Mutating an antibody Fv against a Gynuella sunshinyii protein

The starting design is an antibody Fv that sits against a putative transcriptional regulator from Gynuella sunshinyii, mainly through its CDR loops.

Target, possibly a single domain of the protein: MRKQLPDNIHLNIFPLPPVLSQQQFSEYVGVSSDTVRGWVEQRTLPTIKIGRQRYINIVGLTDALNNGKSRFCKGDYKS

Starting heavy and light chains: VH: QVQLQESGPGLVKPSETLSLTCSVSGGSLRDYRWTWIRQPPGKGLEWVGYIYYSGTAEYNPSLKSRITISVAPSKNHFSLELTSMTAADTAVYYCARPKAPLTGTLEYWGQGTLVTVSS VL: DIVMTQSPVSLPVTPGEPASISCNSSQSLFGYFNLNYLDWYLQKPGQSPKLMIYLASNRAFGVPDRFSGSGSGTDFTLKISRVEAEDVGVYYCMQSVEPPYTFGPGTRVDIK

In silico complex, binder last:
């Protein structure tokens, strides 16, 4: 039986940039920027470093979601 | 400040089609799940459906054969059509916009418009 | 469809006293980004619903800090630490983890 997918699995319906700032990501998800910063600091989401800043790696996130990842845990992503 | 306002007839005859429009001011139609909710008098809230600016929509299965939700980008409106109206469709109809593009959390609501189905 | 239930159906309160409302879902509301897709709305008499708590525990803009939400998965609670007369109305929980979005049947909060 196929696992039921959450409504937000349709990230590709909106053409998102391959990277988003933490602030931009917080605005799309509807959480505070402090929450996203916490996720990044805890290695909960895939990121890419550009200069001194960490951005959300939307390509990596989309790949994880398409492969059925629905739980994002502390330490899931290394560097 | 996003503001939403429903408009349409307050009285519809049985078997006829309801047509409602939600006028959106203070923001663009892009990126959100533009939502219709209804509430029969004295009863709870029922989600009718939503539409994205792209035209992709989700409808409550209990109403799916009778619903069309659409977007009018040039007027910054979205609309609801519900065919084959019966007394069970008498309700206050609300349009709403979510807090963020990837959530269904409904932050902005119209004032609601009562639609009565009367023979 | 995810069925939402609420208890109690009616909650008479004395001003200044705490109040607690329970919401339960037939399936887990835990979804992507480690979030619970459960919102709370207050509908005051003659008004549109107003968002009070979103994603289980976040207060919406302008909502006083006497309101708090908690819970995860299938079991959620809205608490009012000290009820005021302006808090009267019907409280609804709603899930938005998957269509069709579904509301609880409501809890009526009235002053005794």
């Amino acid at each position: 039986m196929r696992k039921q997918l959450p409504d937000n699995i349709h990230l590709n319906i909106f053409p998102l940039p391959p990277v988003l700032s933490q602030q931009q990501f917080s605005e799309y998800v509807g959480v505070s920027s402090d929450t996203v910063r916490g996720w990044v600091e805890q290695r909960t989401l895939p990121t890419i470093k550009i200069g001194r800043q960490r951005y959300i790696n939307i390509v990596g996130l989309t790949d994880a979601l398409n492969n059925g990842k629905s739980r994002f845990c502390k330490g899931d992503y290394k560097s | 400040q996003v503001q939403l306002q429903e408009s349409g007839p307050g009285l519809v005859k049985p078997s006829e089609t309801l047509s409602l429009t939600c006028s959106v001011s203070g923001g663009s139609l892009r990126d959100y799940r533009w939502t219709w909710i209804r509430q029969p008098p004295g009863k709870g809230l029922e989600w009718v459906g939503y539409i994205y600016y792209s035209g992709t929509a989700e409808y409550n299965p209990s109403l799916k054969s009778r619903i069309t939700i659409s977007v009018a980008p040039s007027k910054n409106h979205f609309s609801l059509e519900l065919t084959s109206m019966t007394a069970a469709d008498t309700a206050v109809y609300y349009c709403a916009r979510p807090k963020a593009p990837l959530t269904g959390t409904l932050e902005y609501w119209g004032q609601g418009t009562l639609v009565t189905v009367s023979s | 469809d995810i069925v939402m239930t609420q208890s109690p159906v009616s909650l008479p309160v004395t001003p200044g006293e705490p109040a607690s409302i329970s919401c339960n879902s037939s399936q887990s509301l835990f979804g992507y980004f480690n979030l619970n897709y459960l919102d709370w709305y207050l509908q005051k008499p003659g008004q549109s619903p107003k968002l009070m708590i979103y994603l289980a525990s976040n207060r919406a803009f302008g909502v006083p800090d006497r309101f708090s939400g908690s819970g995860s998965g299938t079991d959620f609670t809205l608490k009012i630490s000290r009820v005021e007369a302006e808090d009267v109305g019907v409280y609804y929980c709603m899930q938005s983890v998957e269509p069709p979005y579904t509301f609880g049947p409501g809890t009526r909060v009235d002053i005794k």

Numbering is sequential along each chain. Residues marked heavy or light are the antibody's, and all others are the target's. Light Phe33 and Leu35 of CDR-L1 cover a hydrophobic patch around Trp39, while heavy Leu102 of CDR-H3 lies against Leu11, Tyr28 and Val29. Both chains surround Asp7, which forms a salt bridge with heavy Arg33 and hydrogen bonds with heavy Tyr50 and light Tyr101.

All structures and binding effects here come from computation, not experiment. Each variant is compared with its parent, the best design so far.

Light Gln27→Asn/Tyr101→Val leaves computed binding about level. Light position 27 has no steady contact either way. Valine lacks the reach and hydroxyl of light Tyr101 and loses Asp7, as do heavy Tyr50 and light Pro99, so these contacts appear dispensable here. The parent stays.

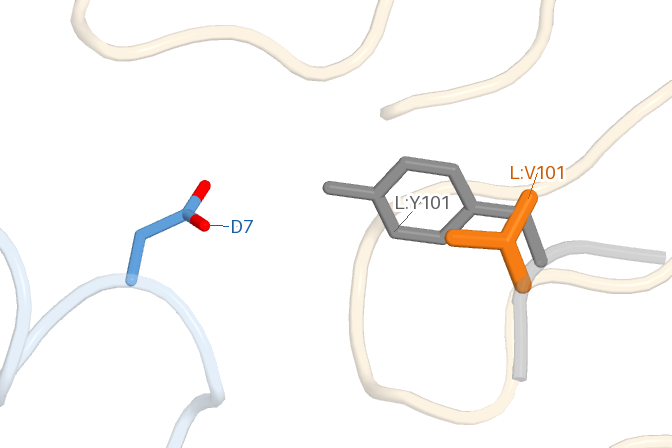
Light Tyr101→Val near Asp7, with the old side chain gray, the new one orange and target residues blue. The close-ups each come from a single predicted structure, whose polar contacts are dashed; the description keeps to bonds found in a majority of the models.

With heavy Leu102→Trp/light Tyr32→Val, computed binding goes up. The tryptophan keeps leucine's contacts, including a backbone hydrogen bond with Tyr28, and also reaches Ile9, Leu16 and Phe25, plausibly filling this hydrophobic surface more fully. Light Val32 trades Leu65 and Ser70 for Phe72. Either mutation could be responsible, and both are carried forward.

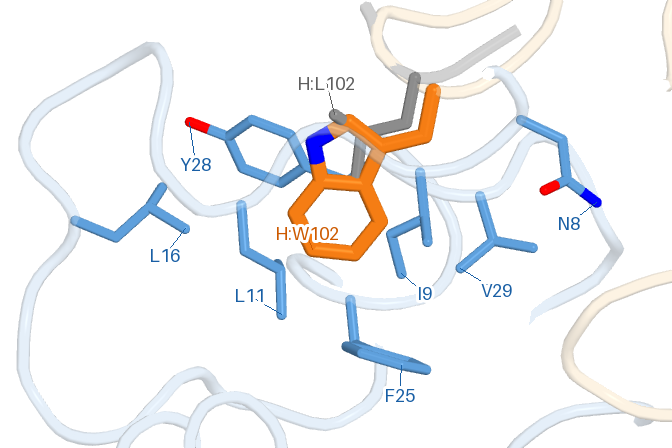
Heavy Leu102→Trp among Ile9, Leu11, Leu16, Phe25, Tyr28 and Val29.

Light Tyr37→Phe/Tyr54→Ala is predicted to diminish binding. Light Phe37 still touches Asn8 but has no hydroxyl to hydrogen-bond with it, and alanine at framework position 54 gives up a faint contact with Gly30. Either loss may matter, and neither mutation is kept.

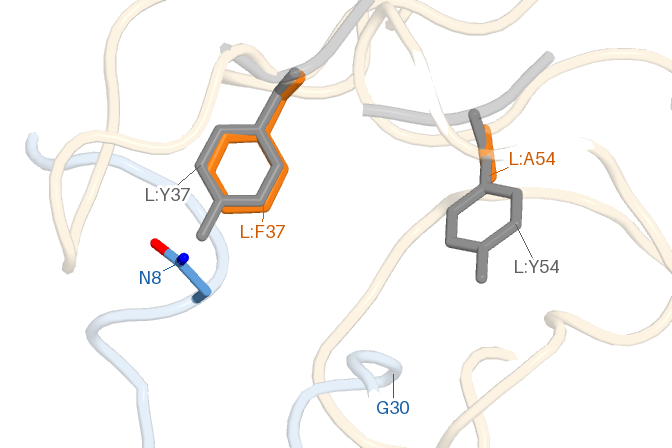
Light Tyr37→Phe/Tyr54→Ala with Asn8 and Gly30.

Heavy Tyr50→Phe/Ala100→Val/Pro101→Leu is predicted to be severely damaging, and no reliable complex emerges. In the parent, heavy Tyr50 hydrogen-bonds to Asp7, heavy Ala100 skims Glu27 through Gly30, and heavy Pro101 rests on Tyr28. Larger side chains might crowd or reshape CDR-H3, though the missing hydroxyl could also contribute. The parent stands.

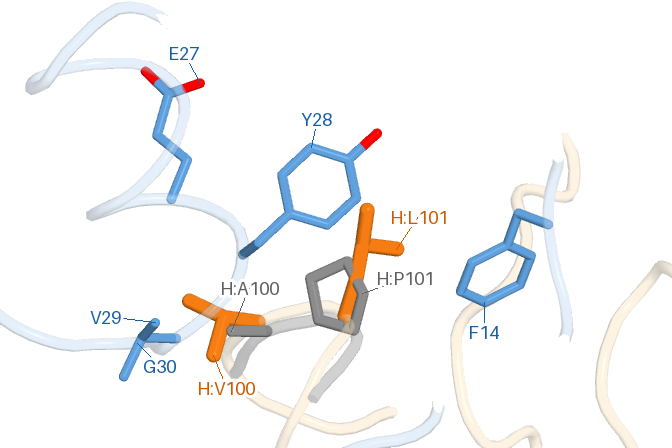
Heavy Ala100→Val/Pro101→Leu laid onto the parent's pose near Phe14 and Glu27 through Gly30.

The single mutation light Phe30→Leu is predicted to boost binding. Phenylalanine lay against Arg71. With leucine there is a backbone hydrogen bond to that residue, and light Val32 gains a backbone pairing with Phe72. The smaller side chain may let CDR-L1 settle closer to the target. This becomes the parent.

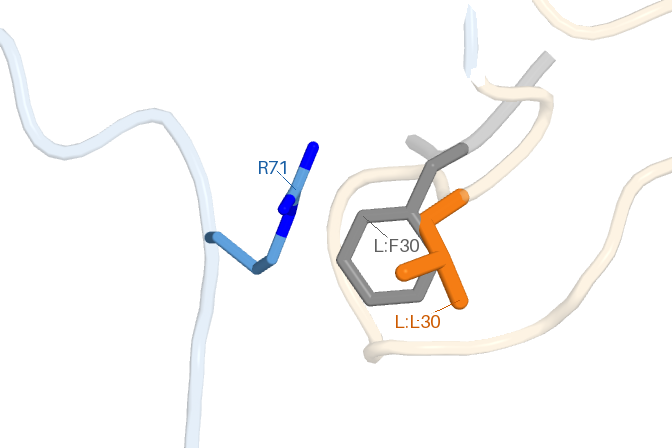
Light Phe30→Leu beside Arg71.

Heavy Ser54→Glu/light Asn34→Gly/light Leu55→Phe is predicted to bind better. Heavy Glu54 firms up a marginal contact with Ile13, and light Phe55 does likewise at Gly30 and Val31, where the small glycine should leave room for a ring. Light Gly34, like the asparagine, only brushes Arg71, but light Gly31 gains a backbone hydrogen bond there. Heavy-chain hydrogen bonds to Asn8 and His10 disappear. The credit cannot be divided, and all three mutations pass into the parent.

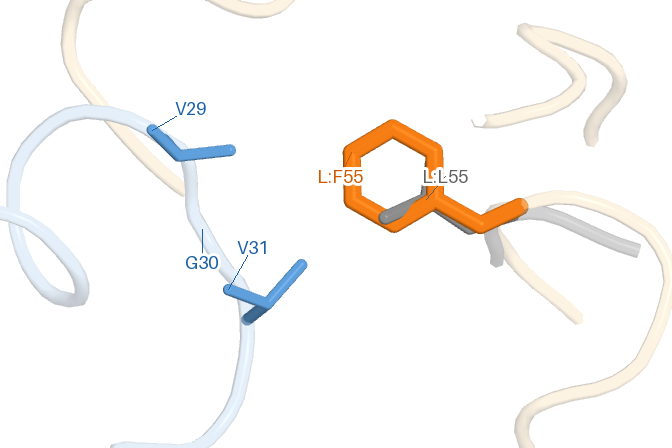
Light Leu55→Phe next to Val29, Gly30 and Val31.

Computed binding goes down sharply with heavy Ala100→Tyr/light Val32→Met/light Tyr37→His, which yields no trustworthy pose. Tyrosine adds bulk where heavy Ala100 already grazes the target, methionine lengthens a side chain fitted among Pro6, Ile9, Ser70 and Phe72, and histidine replaces the ring touching Asn8. Crowding is plausible but cannot be localized. None is retained.

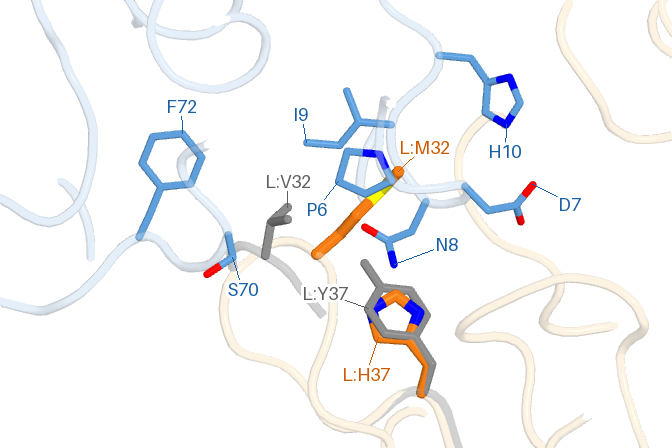
Light Val32→Met/Tyr37→His laid onto the parent's pose near Pro6, Asn8, Ile9 and Phe72.

Heavy Pro101→Phe alone is predicted to bind far worse, with no credible placement on the target. Proline both touches Tyr28 and restricts the backbone beside heavy Trp102. As with the earlier leucine, a bulkier residue without that restraint may disturb the loop. Proline stays.

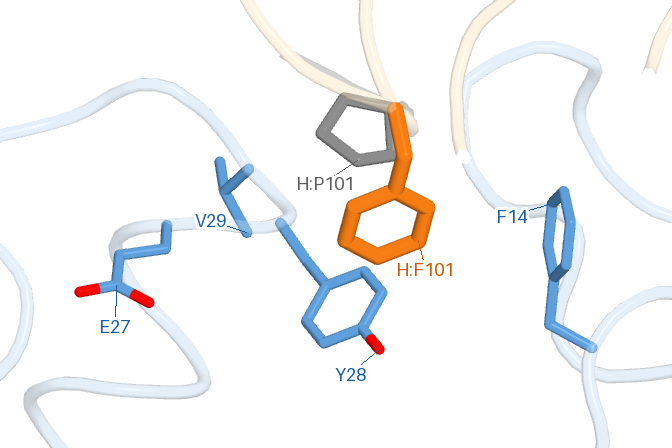
Heavy Pro101→Phe laid onto the parent's pose near Phe14, Glu27, Tyr28 and Val29.

Heavy Arg33→Lys is predicted to be tolerated, with about the same binding. Lysine preserves the salt bridge and the hydrogen bond to the Asp7 backbone, and adds hydrogen bonds to Asn8 and His10. These bring no clear gain, suggesting that the shared positive charge matters more. The parent keeps arginine.

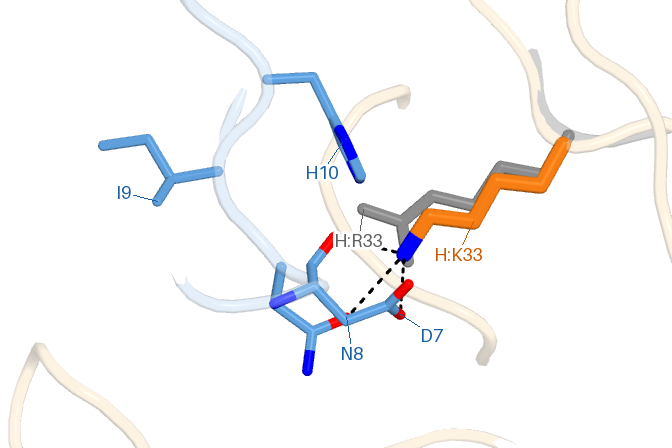
Heavy Arg33→Lys beside Asp7, Asn8, Ile9 and His10.

For light Val32→Trp, computed binding goes down. Tryptophan still meets Pro6 and Ile9 and reaches Leu65, but loses Ser70 and Phe72, including the backbone pairing. Light Leu30 also lets go of Arg71. The large ring probably holds the loop away from this stretch, and valine remains.

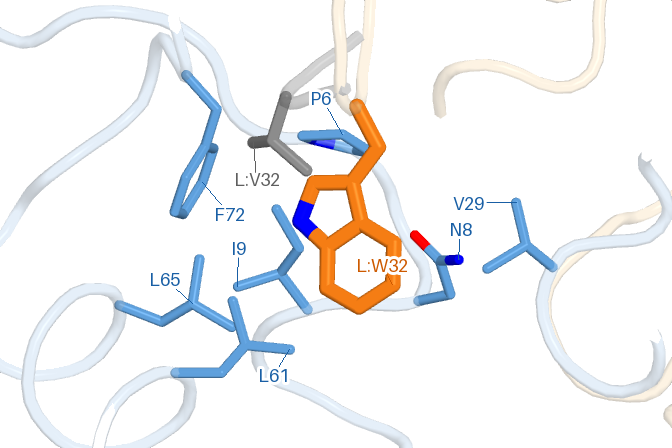
Light Val32→Trp with Pro6, Ile9, Leu65 and Phe72.

Heavy Thr105→Ser makes little difference to computed binding. Neither side chain at this CDR-H3 position touches the target steadily, and small contact shifts elsewhere have no clear net effect. The parent is unchanged.

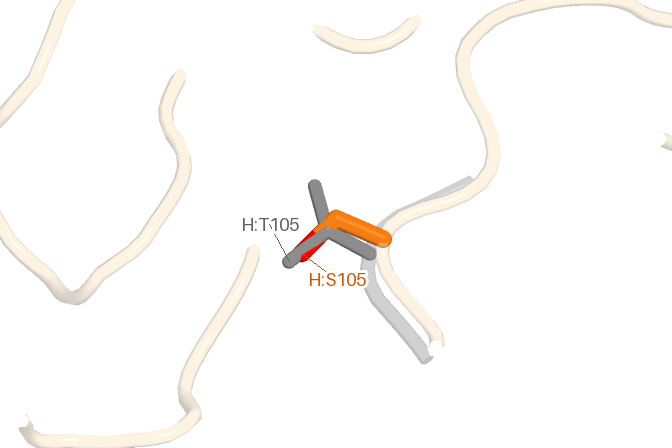
Heavy Thr105→Ser, with no target residue close enough to draw.

Light Leu35→Trp/Tyr54→Met is predicted to diminish binding greatly, leaving no dependable pose. Light Leu35 fits against Val31 and Trp39, where an indole may be too large. Light Tyr54 only grazes Gly30, but both variants that replace it fare worse, so it may also matter. Both mutations are dropped.

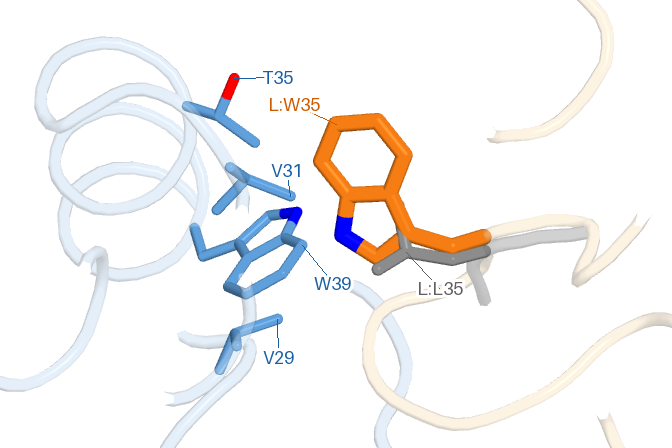
Light Leu35→Trp laid onto the parent's pose near Val29, Val31, Thr35 and Trp39.

Light Phe33→Pro/Tyr37→Phe is predicted to be very damaging, and the complex cannot be modelled with confidence. Light Phe33 normally nestles among Ile9, Phe25, Val29, Trp39, Leu45 and Phe72. Proline would likely leave that space unfilled and constrain the loop, although light Phe37 has also appeared in another weaker variant. The parent holds.

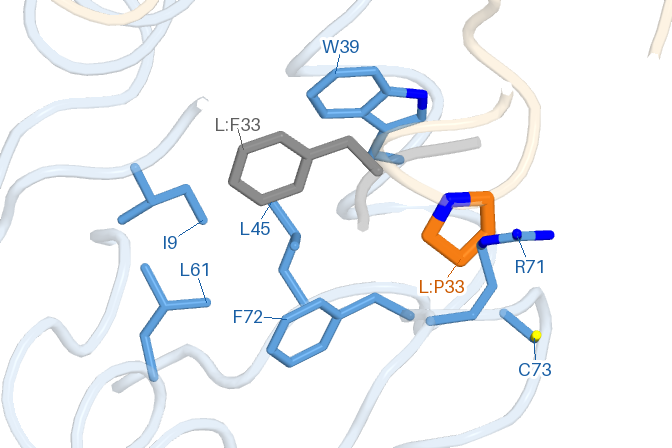
Light Phe33→Pro laid onto the parent's pose near Ile9, Trp39, Leu45 and Phe72.

Heavy Arg33→Ala/light Leu30→Tyr is predicted to bind worse. Alanine abandons Asp7 and the salt bridge, and heavy Tyr50 loses its hydrogen bond there. Light Tyr30 still touches Arg71, but the backbone hydrogen bond from light Gly31 is gone. Both the lost charge and the restored ring are suspects, and neither mutation is adopted.

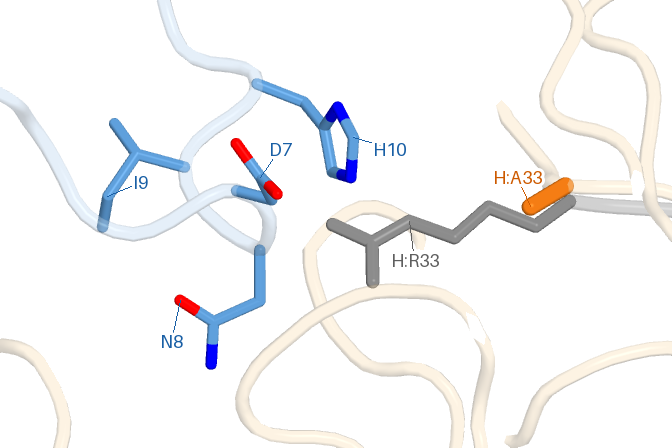
Heavy Arg33→Ala beside Asp7, Asn8, Ile9 and His10.

Computed binding holds roughly steady with heavy Thr56→Val. Exchanging a hydroxyl for a methyl might seem to suit Ile13, yet that contact loosens, and heavy Glu54 loses it too. This edge of CDR-H2 appears forgiving. Threonine is retained.

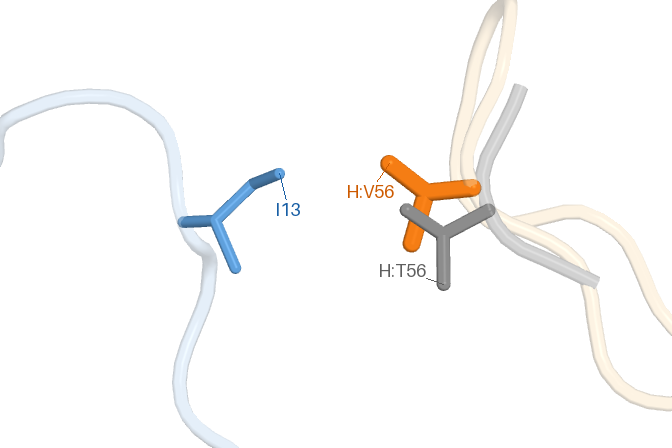
Heavy Thr56→Val next to Ile13.

With light Leu30→Pro, computed binding goes down steeply. The contact with Arg71 becomes marginal, and light Phe55 loses Gly30. These modest changes do not explain so large a drop, though proline's rigid backbone may distort CDR-L1. Leucine stays.

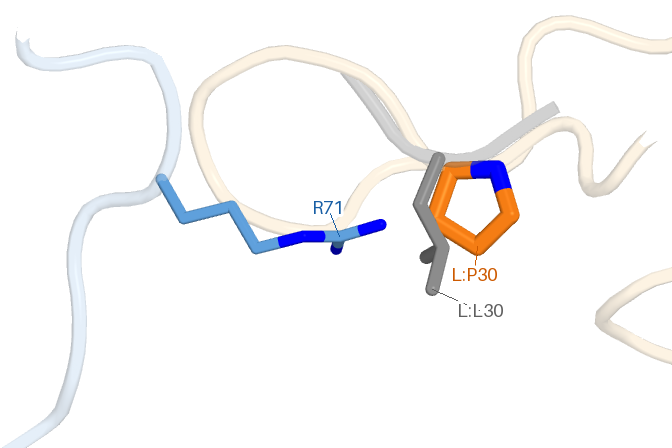
Light Leu30→Pro beside Arg71.

Heavy Trp102→Val/light Leu30→Trp/light Phe33→Trp is predicted to bind much worse. Heavy Val102 touches only Tyr28, surrendering the wider hydrophobic surface and the backbone hydrogen bond. Light Trp30 keeps Arg71, but light Gly31 loses its bond there. Light Trp33 stays in its patch, exchanging Ile9 for Asn8 and Leu61. The shrinkage at heavy position 102 is a likely cause, though it is not isolated. The parent is kept.

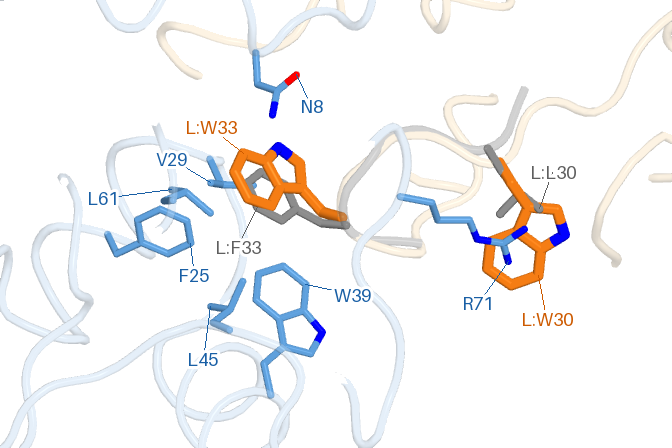
Light Leu30→Trp/Phe33→Trp with Phe25, Val29, Trp39, Leu45 and Arg71.

The best design overall carries heavy Ser54→Glu/Leu102→Trp and light Phe30→Leu/Tyr32→Val/Asn34→Gly/Leu55→Phe. It is predicted to bind far better than the start, with moderate confidence in the modelled interface.

Its sequences are: VH: QVQLQESGPGLVKPSETLSLTCSVSGGSLRDYRWTWIRQPPGKGLEWVGYIYYEGTAEYNPSLKSRITISVAPSKNHFSLELTSMTAADTAVYYCARPKAPWTGTLEYWGQGTLVTVSS VL: DIVMTQSPVSLPVTPGEPASISCNSSQSLLGVFGLNYLDWYLQKPGQSPKLMIYFASNRAFGVPDRFSGSGSGTDFTLKISRVEAEDVGVYYCMQSVEPPYTFGPGTRVDIK

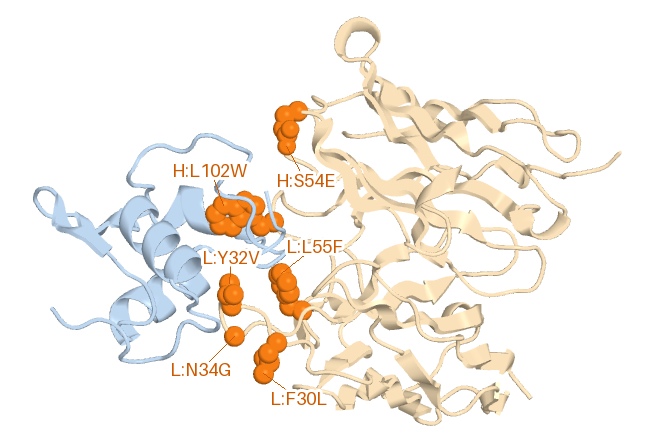
The whole final complex, with the target pale blue, the antibody pale orange and side chains that differ from the start as orange spheres.

For this target, the predictions favor hydrophobic side chains matched to the available space. Heavy Trp102 covers the surface around Leu11, Phe25 and Tyr28, light Phe33 and Leu35 fit around Trp39, and light Phe55 covers Gly30 and Val31, although these preferences come from combined mutations. Single mutations give firmer support to proline at heavy 101 and to leucine at light 30 and valine at light 32, which seem to let the CDR-L1 backbone bond with Arg71 and Phe72. Opposite Asp7, the predictions favor a positive charge at heavy 33, either arginine or lysine.

They argue against proline at light 30, aromatic rings at light 30 and 32, and bulk at heavy 101. More tentatively, they discourage enlarging heavy Ala100 or light Leu35, shrinking heavy Trp102, and replacing light Phe33, Tyr37 or Tyr54. Conservative changes at heavy 56 and 105 are predicted to be tolerated but offer no clear gain.